# Designing a minibinder for a DUF3574 protein

The target is a DUF3574 domain-containing protein from Sphingomonadales.

Target sequence: MEYTHISRIYFGMAIPSGGAVSKEDWAAFEAENIAAYFPDGYTVLPAEGAWRDTDTGQTIHEPTIVVEVAHDGSAQTQAAIRIVATIYKTLFHQQAVMVQTARAEVGFI

Starting binder sequence: MDERIKKAFEELRENVSDVSLELALHAYKVLERLAKERGAELYVEKISKEEYDEAVNSDSEGDYVYLRVRYRKGDEEETLYILAPRR

The predicted pose of the binder on its target:
């Protein structure tokens, strides 16, 4: 694979109906889906997010897990990113999953 | 309906690599499990390159089979677009 892109997928851990994605739920989602679609490697970054809930107008703070993937920008890789984001959105009733993709020079030394 | 979905994926088996087929089946199986657990409906159809590219805002250069999977329960609706390279 020729690495020319970096994608970041932002997985918010709050569940709109109440509660949160547990460590166990994340581990299961990661093992079943992230590992399946990105077998060549990915990085998991713990983070904190804040965003305004457009329904209530209030700012929500939530733990967030960011999955970062270096890739070739192929249609297949872009599809894989959409698939894992959509599965997570459906599984944990998210309003949206933010995905950022940028061109990058990626090297391994 | 299950039989028609099975037949659609069996037809893909003739035209796509084993890895691409397995990843497409994985995505479908995850949504199928959720739909069964939640009493949701799942719809699968083959779509054109033009429809796929417009929906995901891309230019899928190459030779692919394109699928749309729709998950629906009441007001909840999710759409998954699957792209499988032909071998």
């Amino acid at each position: 694979m020729e690495y020319t892109h970096i994608s970041r997928i932002y997985f918010g851990m709050a569940i709109p109906s109440g509660g949160a994605v547990s460590k166990e739920d994340w581990a299961a989602f990661e093992a079943e889906n992230i590992a399946a679609y990105f077998p060549d490697g990915y990085t998991v970054l713990p983070a904190e997010g804040a965003w305004r809930d457009t329904d209530t107008g209030q700012t929500i703070h939530e733990p967030t897990i960011v999955v970062e993937v270096a890739h070739d920008g192929s249609a297949q890789t872009q599809a894989a990113i959409r698939i894992v984001a959509t599965i997570y959105k459906t599984l944990f009733h998210q309003q949206a999953v933010m995905v950022q993709t940028a061109r990058a020079e990626v090297g391994f030394i | 309906m299950d039989e028609r979905i099975k037949k659609a994926f069996e037809e893909l088996r003739e035209n796509v690599s084993d890895v691409s087929l397995e990843l497409a089946l994985h995505a479908y199986k995850v949504l199928e499990r959720l739909a069964k657990e939640r009493g949701a409906e799942l719809y699968v159809e083959k779509i054109s390159k033009e429809e796929y590219d417009e929906a995901v805002n891309s230019d899928s250069e190459g030779d692919y089979v394109y699928l749309r999977v729709r998950y629906r329960k009441g007001d909840e609706e999710e759409t998954l677009y699957i792209l499988a390279p032909r071998r």

Every structure and binding outcome described here is a computational prediction, not a measurement.

## The binder's third strand

Trial 1 changes the binder's leucine 80 to glutamate, and the variant is predicted to bind worse than the starting design. Leu80 rests against the target's Ile83 and Thr86, whereas glutamate finds no lasting partner and the binder shifts. A charged group probably suits this largely nonpolar patch poorly.

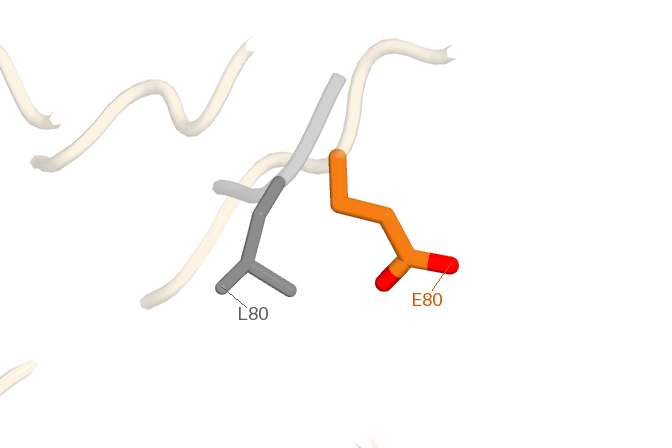
Binder leucine 80 to glutamate, superposed on the new pose with no target residue in range; close-ups show old side chains in gray, new ones in orange and target residues in blue. Each close-up shows one of several predicted models, with close polar atoms joined by dashes; some don't hold up in repeat predictions, and the text doesn't count them.

Trial 2, proline 85 to arginine, gives a predicted loss. Pro85 lies against the target's Gln76; arginine gives up that contact, and the binder moves, losing hydrogen bonds from its Arg38 to the target's backbone. The compact ring may seat this end of the strand better. The starting design remains the current lead.

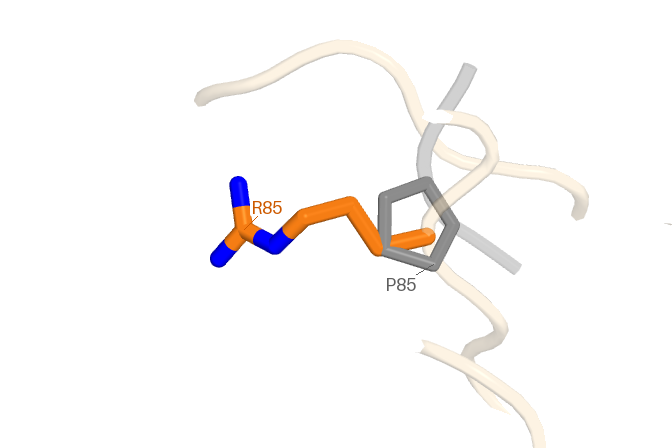
Binder proline 85 to arginine, superposed on the new pose, with no target residue nearby.

Trial 3 combines tyrosine 64 to phenylalanine, glutamate 78 to asparagine and tyrosine 81 to tryptophan, producing a better predicted binder. Asn78 trades glutamate's salt bridge with the target's Lys89 for hydrogen bonds to Lys89 and Thr90, plausibly because an amide both donates and accepts. Phe64 still meets the target's Gln76, Trp81 only grazes the target, and the binder's Glu76 gains a hydrogen bond to the target's His93. No single replacement can be credited, and all three enter the current lead.

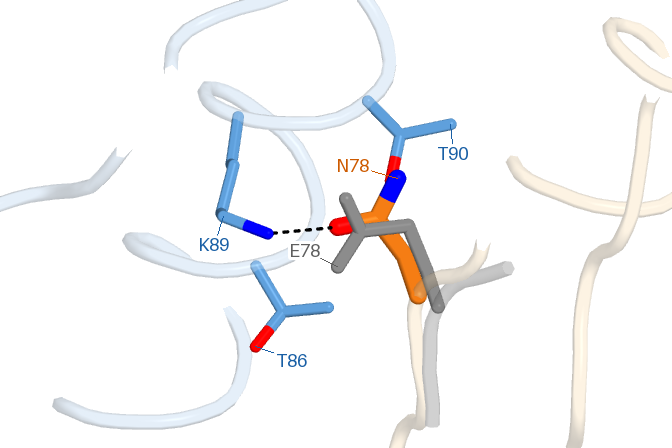
Binder glutamate 78 to asparagine, with target Thr86, Lys89 and Thr90.

## The second helix and other contact sites

Trial 4 changes arginine 38 to methionine, valine 56 to arginine and leucine 80 to asparagine, and is predicted to bind far worse. Arg38's hydrogen bonds to the backbone of the target's Thr90 and Leu91 disappear, as does packing by Val56 on the target's Arg82 and by Leu80 on its Ile83 and Thr86. The binder adopts a different pose. Methionine cannot replace arginine's hydrogen-bond donors, and Arg56 could repel Arg82, but these effects cannot be separated.

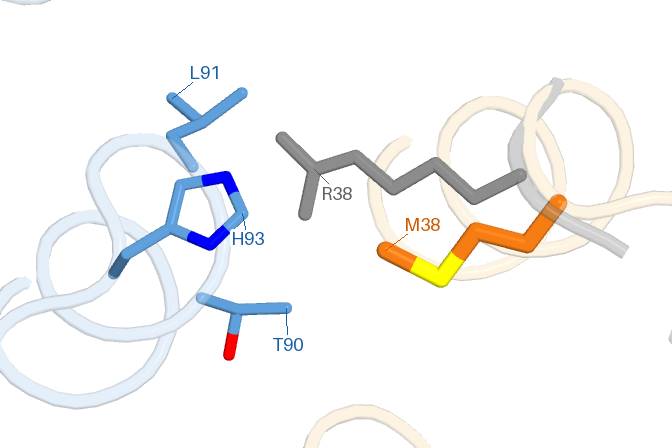
Binder arginine 38 to methionine, with target Thr90, Leu91 and His93.

Trial 5 brings together arginine 38 to alanine, asparagine 78 to glutamate and proline 85 to arginine, for a large predicted loss. Positions 38 and 78 both let go of the region around the target's Thr90, and the binder shifts. This time Arg85 does reach the target's Gln76. Glutamate 78 made a salt bridge in the starting design, so its contacts evidently depend on context.

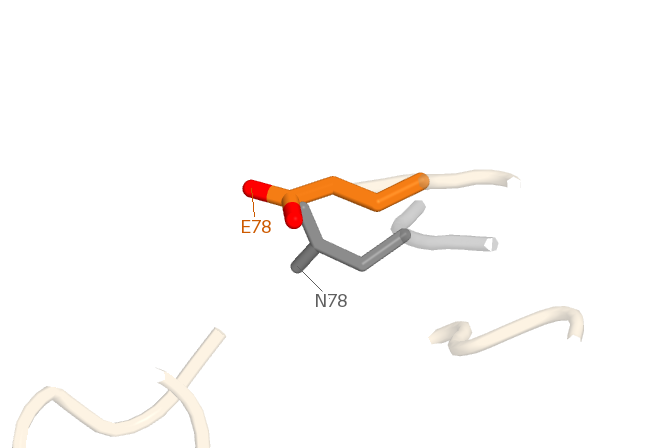
Binder asparagine 78 to glutamate, superposed on the new pose, with no target residue in range.

In trial 6, leucine 23 to threonine is predicted to diminish binding sharply. Threonine still touches the target's Tyr37, but the hydrogen bond between that residue and the binder's backbone is lost. The pose shifts, and the binder's His26 parts from the target's Asn33. Leucine's longer nonpolar side chain probably holds this helix in place against the aromatic ring.

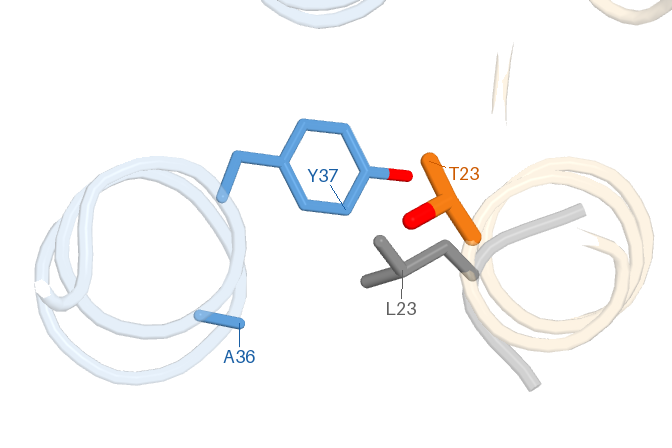
Binder leucine 23 to threonine, with target Ala36 and Tyr37.

Trial 7, leucine 34 to serine, leaves predicted binding about the same. Leu34 covers the target's Thr90 and Leu91, while serine only brushes Thr90, and the binder's Arg38 loses its hydrogen bonds there. New packing by the binder's Val30 on Leu91 and Leu31 on Thr90 may compensate. The current lead keeps leucine.

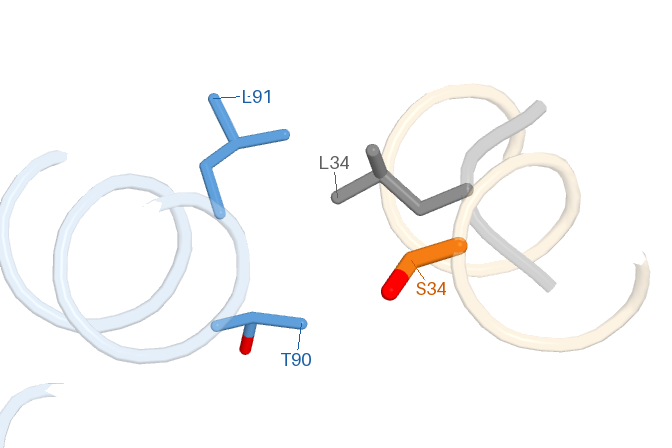
Binder leucine 34 to serine, with target Thr90 and Leu91.

## The first two helices and a loop

Trial 8 changes serine 20 to alanine, which outperforms the current lead in silico and is carried forward. Neither residue makes sustained contact with the target, so contacts do not explain the gain. Alanine favors helices and may steady the one carrying the binder's Leu23 and His26.

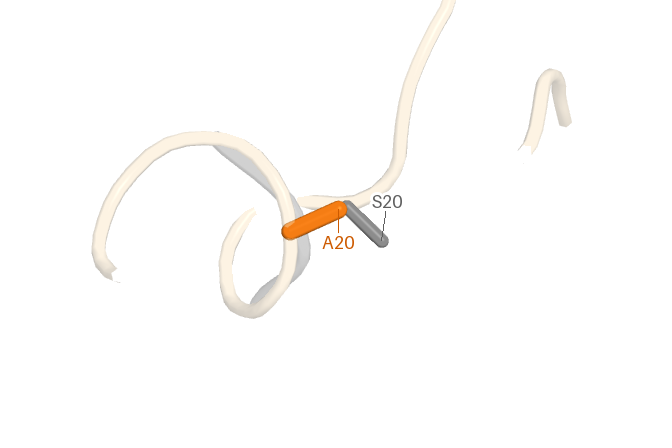
Binder serine 20 to alanine, with no target residue nearby.

Trial 9 joins alanine 8 to methionine, asparagine 15 to glutamate and leucine 31 to valine, making a much poorer predicted binder. Positions 8 and 15 have no stable target partner before or after, and position 31 remains a glancing contact. The binder's Asn78 loses its hydrogen bond to the target's Lys89, but other contacts appear. Disturbed packing within the binder is possible, though the cause is unclear.

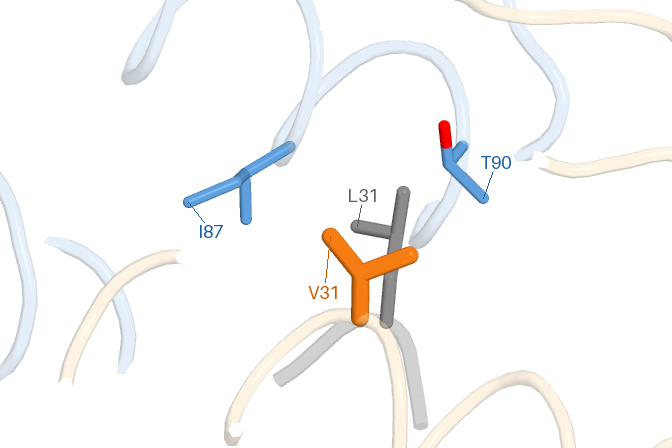
Binder leucine 31 to valine, with target Ile87 and Thr90.

Trial 10, aspartate 59 to glutamate, makes little predicted difference and is not kept. The replacement preserves the charge in a loop position that does not engage the target, which probably explains the tolerance.

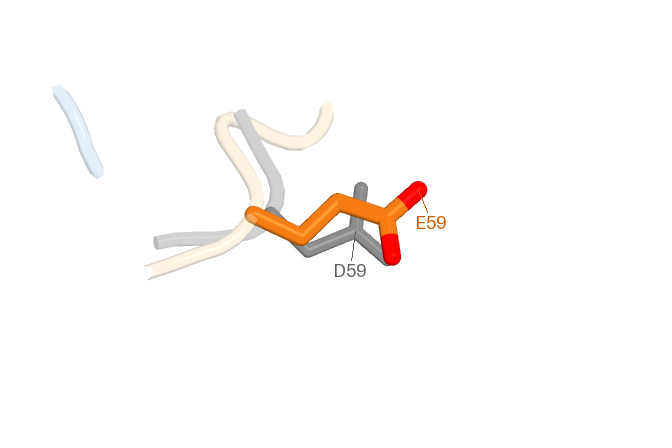
Binder aspartate 59 to glutamate, with no target residue in range.

## The third strand and neighboring helices

Trial 11 changes alanine 27 to serine, tyrosine 52 to glutamate and leucine 83 to isoleucine, and underperforms badly in silico. In the current lead, Ala27 sits close to the target's Tyr37, Ile83 and Ile87, Tyr52 hydrogen-bonds to its Arg82, and Leu83 rests on its Ala75 and Gln76. The variant cannot be placed reliably, so its contacts are unknown and no replacement can be singled out.

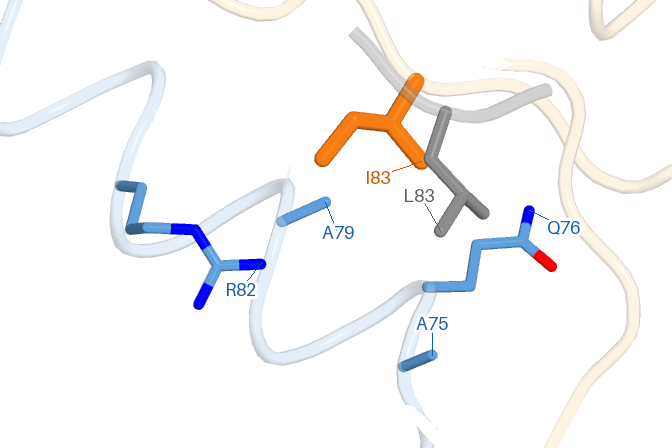
Binder leucine 83 to isoleucine, overlaid on the earlier pose, with target Ala75, Gln76, Ala79 and Arg82.

Trial 12 combines valine 30 to isoleucine, glutamate 77 to leucine and leucine 80 to phenylalanine, with a steep predicted loss. Ile30 adds the target's Glu32 to its Ile87 contact, and Leu77 loses a faint touch on the target's Lys89. Phe80 leaves the target's Ile83 and lies on Thr86, Ile87 and Thr90. Meanwhile, the binder's Leu23 and His26 lose their hydrogen bonds to the target's Tyr37 and Asn33, respectively. The extra bulk may pry that end of the interface loose.

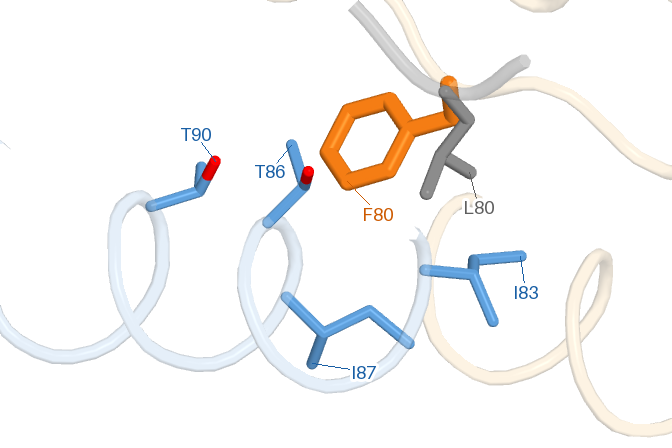
Binder leucine 80 to phenylalanine, with target Ile83, Thr86, Ile87 and Thr90.

With isoleucine 82 to proline, trial 13 is predicted to bind far worse. Both residues merely skim the target's Ile83, although the neighboring binder Leu83 loses contact with the target's Gln76. Proline lacks a backbone NH for strand pairing, so the damage probably lies in the binder's own structure.

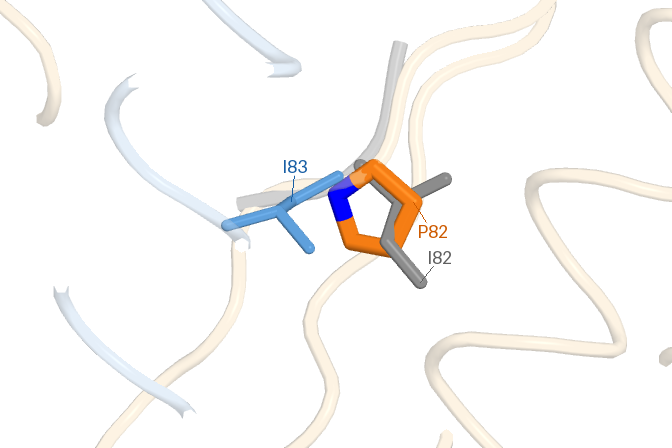
Binder isoleucine 82 to proline, with target Ile83.

Trial 14 changes alanine 27 to valine, tyrosine 52 to arginine and asparagine 78 to histidine, yielding a far poorer predicted binder. No dependable pose emerges. Valine could crowd the target's Tyr37, arginine could repel its Arg82, and histidine might not reproduce asparagine's bonds to its Lys89 and Thr90, but each explanation is conjecture.

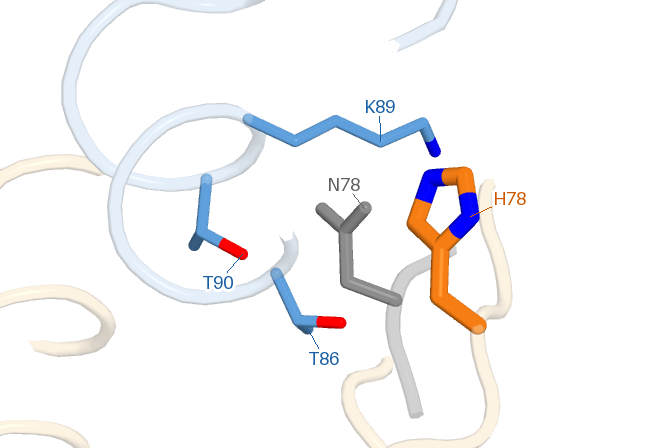
Binder asparagine 78 to histidine, overlaid on the earlier pose, with target Thr86, Lys89 and Thr90.

In trial 15, glutamate 22 to lysine performs much like the current lead in silico and is not adopted. Neither side chain settles against the target, which likely explains why reversing the charge matters so little.

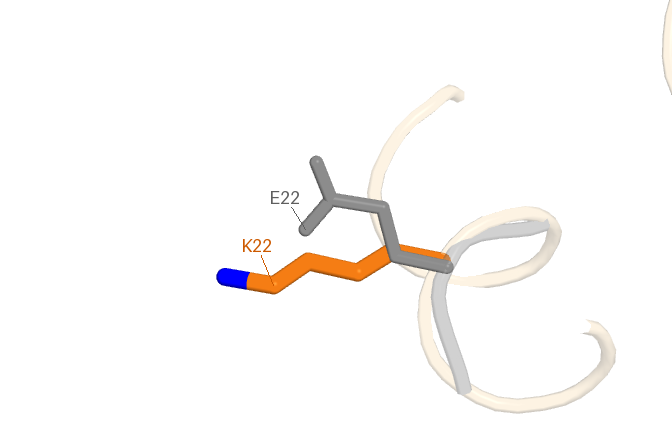
Binder glutamate 22 to lysine, with no target residue nearby.

Trial 16, isoleucine 82 to lysine, is predicted to diminish binding severely. Isoleucine hardly touches the target, yet the lysine variant has no trustworthy pose. Since proline also fares poorly here, a nonpolar, strand-favoring residue probably supports the binder's fold.

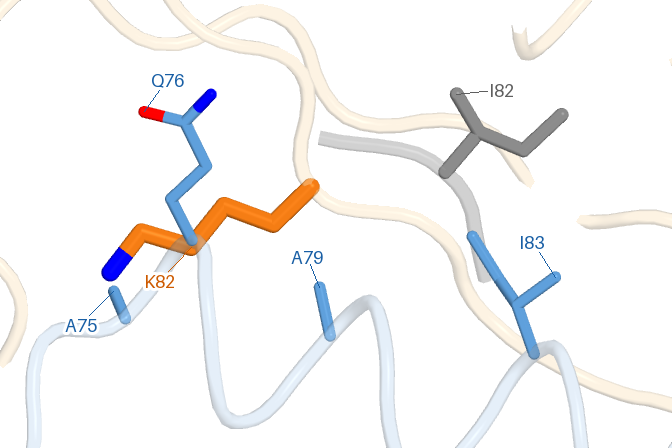
Binder isoleucine 82 to lysine, overlaid on the earlier pose, with target Ala75, Gln76, Ala79 and Ile83.

## The interface as a whole

The best design comes from trial 8. It carries Ala20, Phe64, Asn78 and Trp81, has a confidently modelled interface and is predicted to bind better than the start.

Final binder sequence: MDERIKKAFEELRENVSDVALELALHAYKVLERLAKERGAELYVEKISKEEYDEAVNSDSEGDFVYLRVRYRKGDEENTLWILAPRR

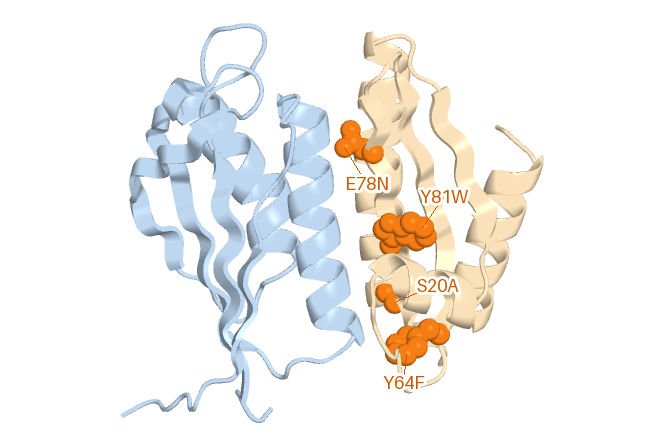
The final complex, with the target pale blue, the binder pale orange and side chains that differ from the start as orange spheres.

The predictions favor moderately sized nonpolar side chains against this target's helices: binder Leu23 on target Tyr37, Val30 on Ile87, Leu80 on Ile83 and Thr86, and Leu83 and Pro85 near Gln76. Single replacements support Leu23, Leu80 and Pro85 most directly, while binder position 34 tolerates serine.

Around this packing, the favored design places hydrogen-bonding groups: binder His26 at target Glu32 and Asn33, Arg38 at the backbone of Thr90 and Leu91, Tyr52 at Arg82, Glu76 at His93, and Asn78 at Lys89 and Thr90. None is tested by a replacement of its own.

The predictions also favor alanine at binder position 20 and isoleucine at 82, probably as structural support. They argue against glutamate at 80, threonine at 23, arginine at 85, proline or lysine at 82 and, less certainly, added bulk at 30 and 80 together.